Student: The target is a DUF3168 domain-containing protein from Brachyspira.

Target sequence: MIENAIYTILKELTEDKADGVYLDFVNDSTIDKNKTYIVYSLITSTPHYNFEYGRNVYQIAVYSNDLSKALNIQREIGKHFSNLIDIIEDTEICGCDVSNETSNYVEGFYQAISIINILYKY

Starting binder: SPEELEERVEEALRELIKRLEAVDSEEAKRIAISLRRNVSFYARRVIRASKRNGADPVEVVREAAKYAGNTEAFKDNFFRGLN

All structures and binding effects here are computed, not measured. What does R45N do in the first round?

Tutor: Predicted affinity falls sharply. The binder's Arg45, on helix 3, forms salt bridges with the target's Glu12 and Asp86. With asparagine, no reliable binding arrangement emerges, probably because a short, neutral side chain cannot replace those attractions.

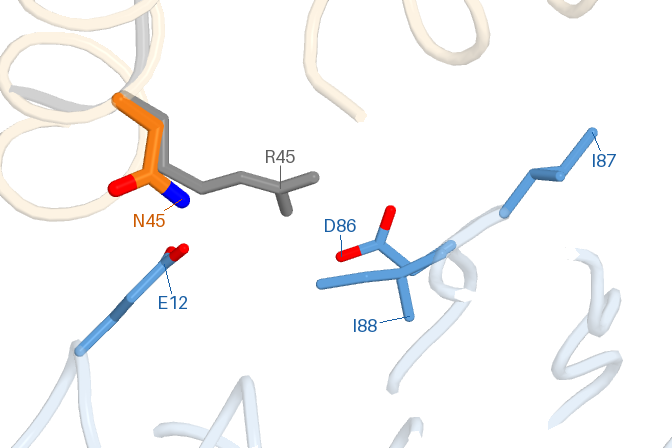
R45N overlaid on the earlier pose, with the old side chain gray, the new one orange, and target Glu12, Asp86, Ile87 and Ile88 blue. Here and below, any dashes link polar atoms that lie close in one sampled model; only those that persist from model to model count as bonds in the text.

Student: What about S34T, on helix 2?

Tutor: It is predicted to impair binding. Serine rests against target Leu84 and hydrogen-bonds to the backbone of Ile85. Threonine keeps that bond and adds one to the backbone of target Asn83, but loses the Leu84 contact. Its extra methyl may fit poorly.

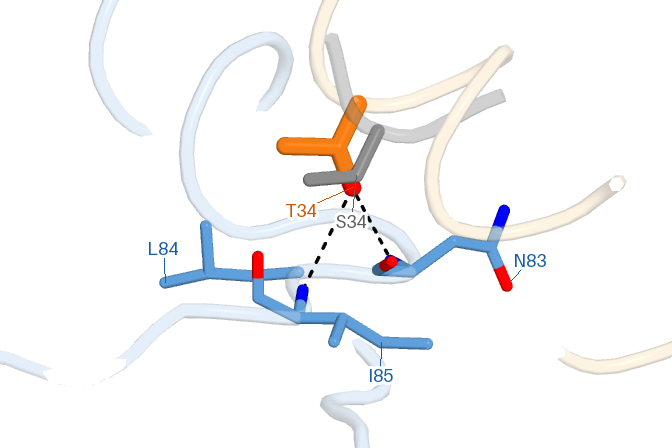
S34T beside target Asn83, Leu84 and Ile85.

Student: And R30F, on the same helix?

Tutor: Predicted affinity falls. Both side chains only graze target Asn83 and Ile85, so the cost may be indirect. Despite some new packing nearby, binder Asn38 loses its hold on target His80, and binder Arg45 its bridge to Glu12.

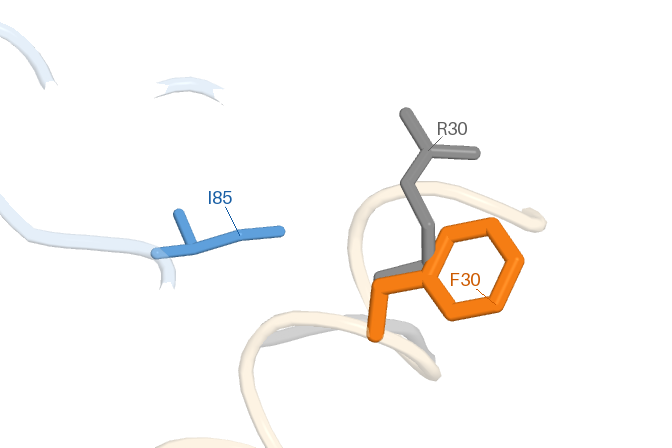
R30F beside target Ile85.

Student: How does R80V fare?

Tutor: Predicted binding is essentially unchanged. Either residue at this helix 5 position lies against target Ile87, which suggests the contact needs no charge. The starting sequence remains the working design.

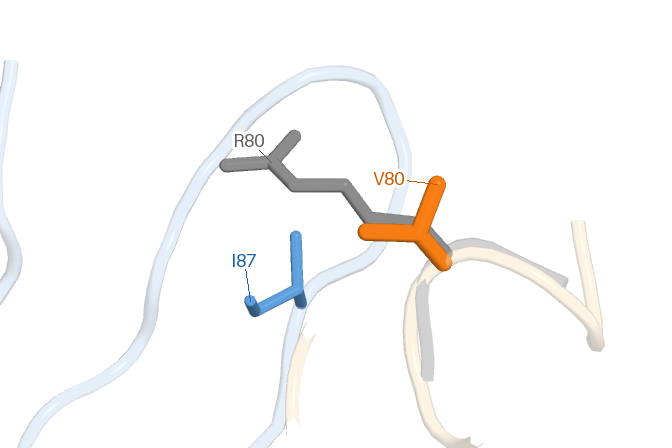
R80V next to target Ile87.

Student: What about F79N, next door?

Tutor: It is predicted to destabilize the complex severely. The phenylalanine ring covers target Asp86 and Ile87, and without it the binder has no dependable placement. Small, polar asparagine is probably a poor substitute for that broad hydrophobic surface.

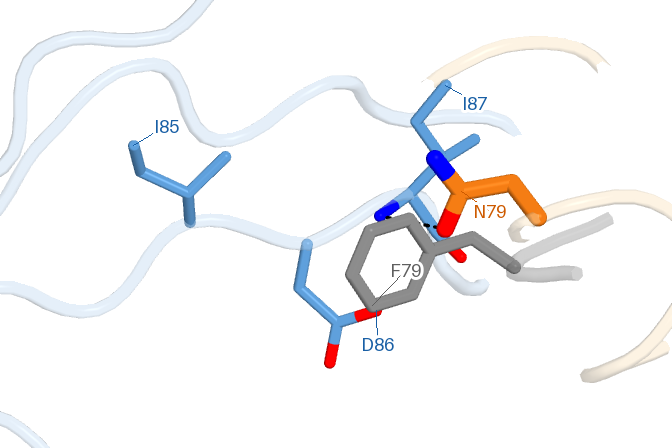
F79N with target Ile85, Asp86 and Ile87.

Student: What happens with R44Y, on helix 3?

Tutor: Predicted affinity drops steeply. Arginine merely brushes target Glu12, and tyrosine merely brushes Glu15. However, binder Arg48 loses its salt bridge to Glu15. That loss, with less positive charge near these acids, may account for the drop.

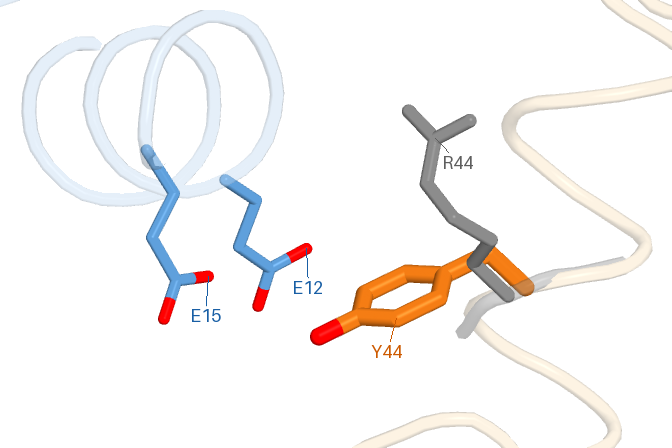
R44Y near target Glu12 and Glu15.

Student: And F41H?

Tutor: This mutation is predicted to impair binding. Phenylalanine, on helix 3, nestles against target Glu12, Leu13 and His80. The smaller, more polar histidine retains only His80, apparently filling the site less well. Binder Arg48 again loses its bridge to target Glu15.

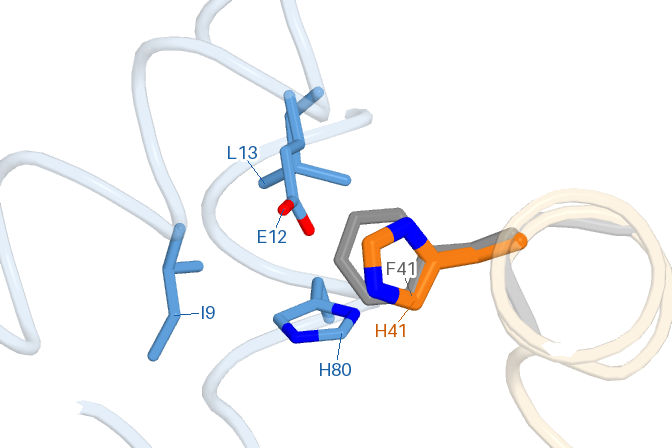
F41H among target Ile9, Glu12, Leu13 and His80.

Student: What about F41Y?

Tutor: Predicted affinity rises, and F41Y enters the working design. Tyrosine keeps a ring against target Glu12 and His80 and adds a hydrogen bond to Glu12. That bond plausibly outweighs losing the Leu13 contact and binder Arg45's bridge to Glu12.

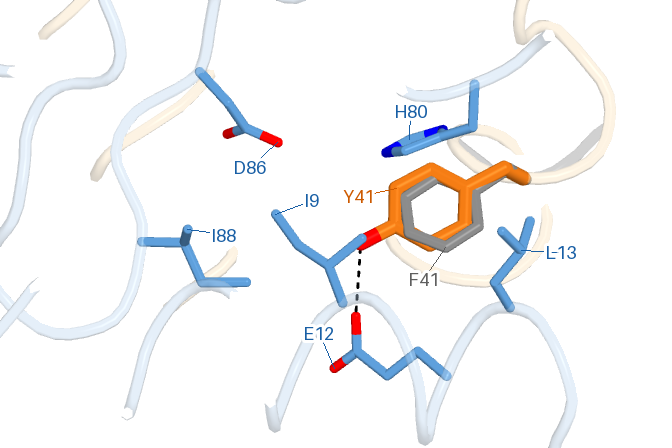
F41Y with nearby target residues, including Glu12, Leu13 and His80.

Student: How does Y41M compare with that?

Tutor: It is predicted to impair binding greatly. Methionine still touches target His80 but gives up both the packing and the hydrogen bond with Glu12. This site seems to prefer a large ring with a polar tip.

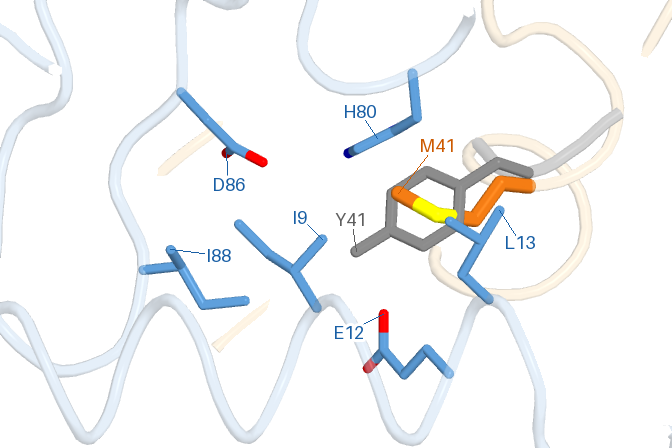
Y41M with nearby target residues, including Glu12, Leu13 and His80.

Student: What does R37L do, on helix 2?

Tutor: Predicted affinity falls a long way. Arginine only skims target Lys79, Ser82 and Asn83. Leucine settles against Asn83, while binder Tyr41 loses its packing with target Glu12. A hydrophobic side chain may be ill suited to this polar patch.

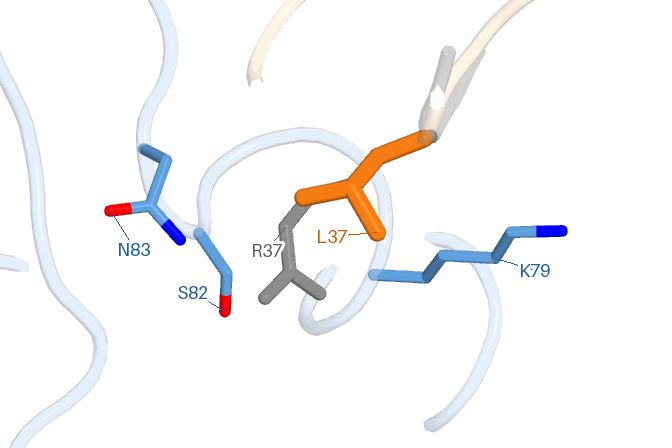
R37L near target Lys79, Ser82 and Asn83.

Student: And R48F, on helix 3?

Tutor: The complex is predicted to be strongly destabilized. In the working design, Arg48 forms a salt bridge with target Glu12. An uncharged ring cannot do that, which may be why the variant has no well-defined bound position.

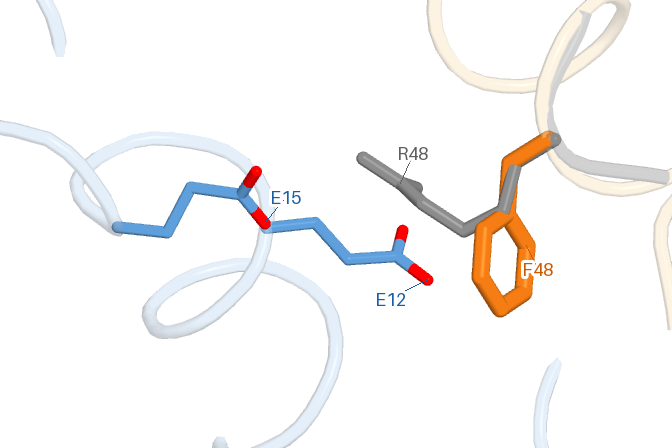
R48F overlaid on the earlier pose, with target Glu12 and Glu15.

Student: What follows from R45E?

Tutor: Predicted affinity plunges. Binder Arg45 pairs with target Asp86, whereas glutamate would bring like charges together, and the variant cannot be placed with confidence. Alongside R45N, this suggests a need for a long, positive side chain.

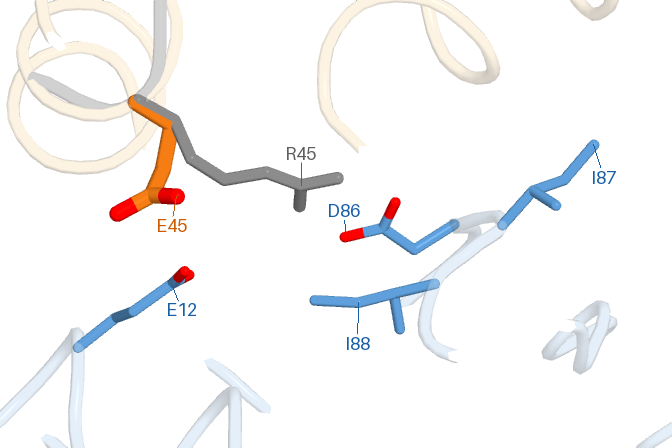
R45E overlaid on the earlier pose, with target Glu12, Asp86, Ile87 and Ile88.

Student: How about R44A?

Tutor: It is predicted to impair binding. Neither residue touches the target consistently, but binder Tyr41 loses its packing with target Glu12. Given R44Y as well, arginine may contribute through longer-range attraction or by supporting its neighbors.

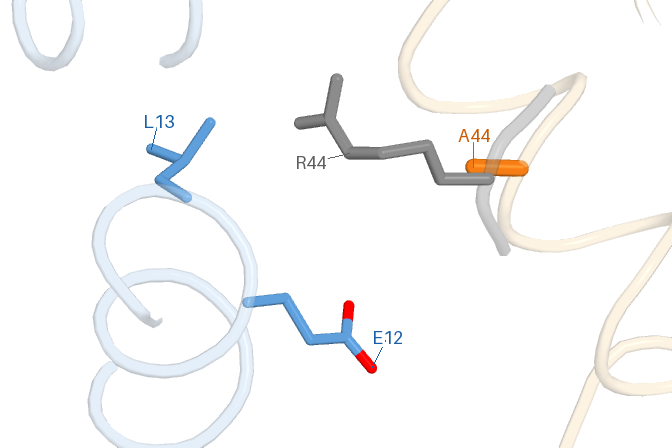
R44A near target Glu12 and Leu13.

Student: What does the round with S50A show?

Tutor: It is predicted to improve binding, so it joins F41Y in the working design. Neither residue makes lasting contact with the target, although binder Tyr42 gains packing against target His80. Alanine favors helices and might steady helix 3, but direct contacts do not explain the result.

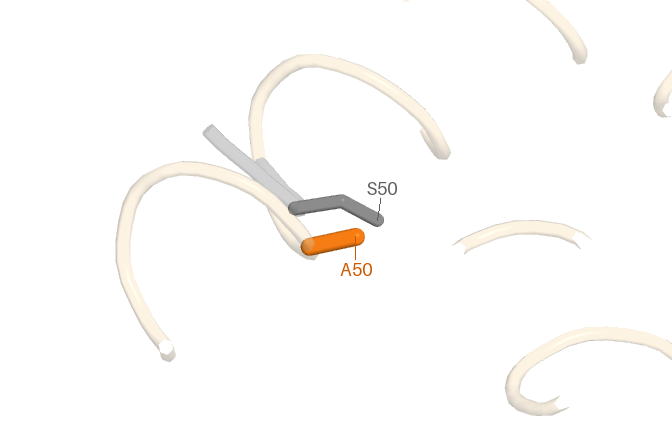
S50A, with no target residue close enough to be drawn.

Student: And R37Y?

Tutor: Predicted affinity falls sharply. In the current working design, Arg37 hydrogen-bonds to the backbone of target Lys79 and Ser82 and leans on Ser82. Tyrosine keeps that packing but neither bond, a likely reason for the loss.

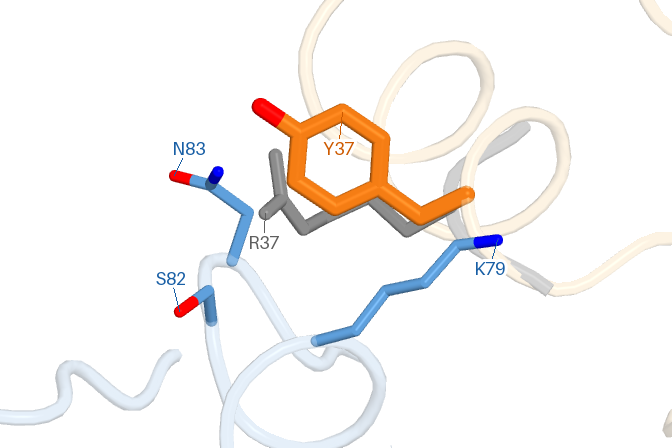
R37Y beside target Lys79, Ser82 and Asn83.

Student: What about R37V?

Tutor: This too is predicted to impair binding heavily. Valine touches target Lys79, but its side chain cannot form arginine's hydrogen bonds. Binder Tyr42 also loses contact with target His80, and binder Arg45 its bond to the backbone of target Ile87.

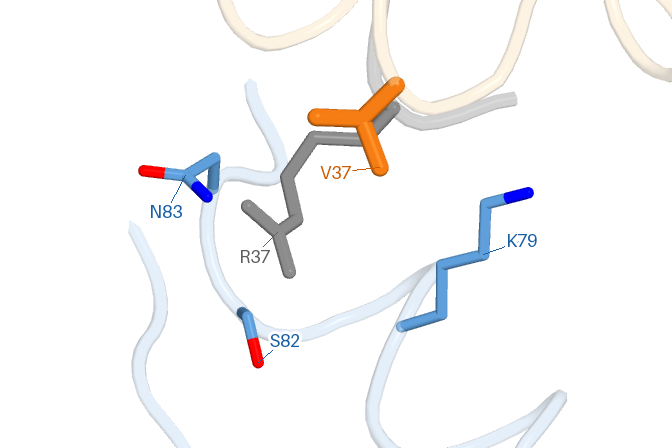
R37V with target Lys79, Ser82 and Asn83.

Student: How does S34K turn out?

Tutor: It is predicted to destabilize the complex greatly. Serine tucks against target Leu84 and Ile85, bonding to the latter's backbone, while lysine leaves no convincing bound arrangement. As with threonine, there is probably too little room for a larger residue.

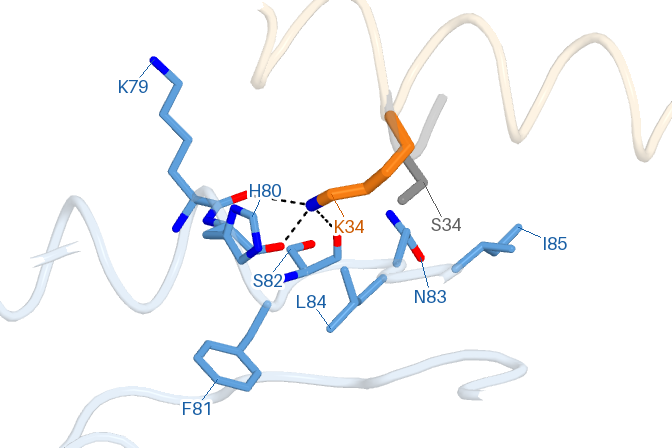
S34K beside the target stretch from Lys79 to Ile85.

Student: And R37N?

Tutor: Predicted affinity rises, and the mutation is kept. Asparagine preserves the hydrogen bond to the backbone of target Ser82, which leucine, tyrosine and valine all lack. It gives up the Lys79 bond and the Ser82 packing, so contacts alone do not explain its advantage over arginine. A shorter side chain may cost less to hold in place.

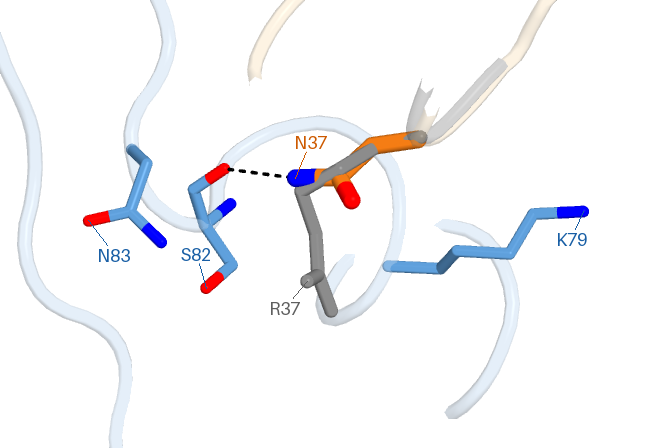
R37N beside target Lys79, Ser82 and Asn83.

Student: Which design ranks highest overall?

Tutor: The one carrying R37N, F41Y and S50A, whose predicted binding is far better than the starting design's and whose interface is modelled with confidence.

Its sequence: SPEELEERVEEALRELIKRLEAVDSEEAKRIAISLRNNVSYYARRVIRAAKRNGADPVEVVREAAKYAGNTEAFKDNFFRGLN

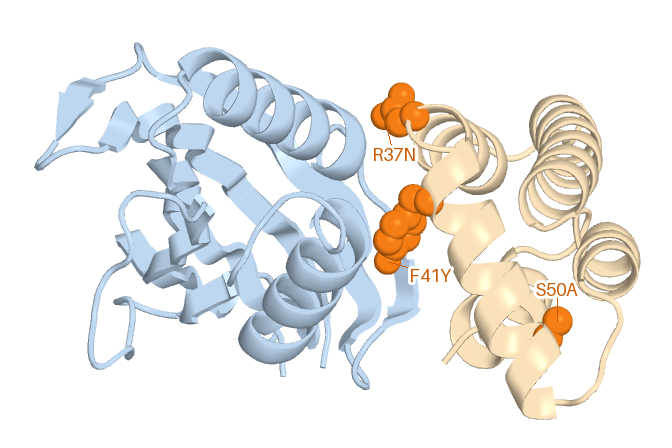
The whole final complex, with the target pale blue, the binder pale orange, and the side chains changed by R37N, F41Y and S50A as orange spheres.

Student: What does this target want from a binder?

Tutor: The predictions favor positive charge along helix 3, with Arg45 pairing with target Asp86 and Arg48 with target Glu12 and Glu15. They also favor keeping Arg44, despite its scant contact.

Aromatic residues supply much of the packing. Binder Tyr41 lies against target Glu12, Leu13 and His80 and hydrogen-bonds to Glu12, while binder Phe79 covers target Ile85 through Ile87. Binder Tyr42 engages target His80 and Asp86, though no mutation tests it.

On helix 2, the preference is for compact polar residues that bond to the target's backbone: Ser34 to Ile85, and Asn37 to Ser82. Elsewhere on the binder, alanine is favored over serine at 50, and position 80 tolerates valine.

The predictions argue against enlarging Ser34, putting hydrophobic or aromatic residues at 37, swapping the rings at 41 or 79 for smaller side chains, placing phenylalanine at 30, and removing the positive charges at 44, 45 or 48.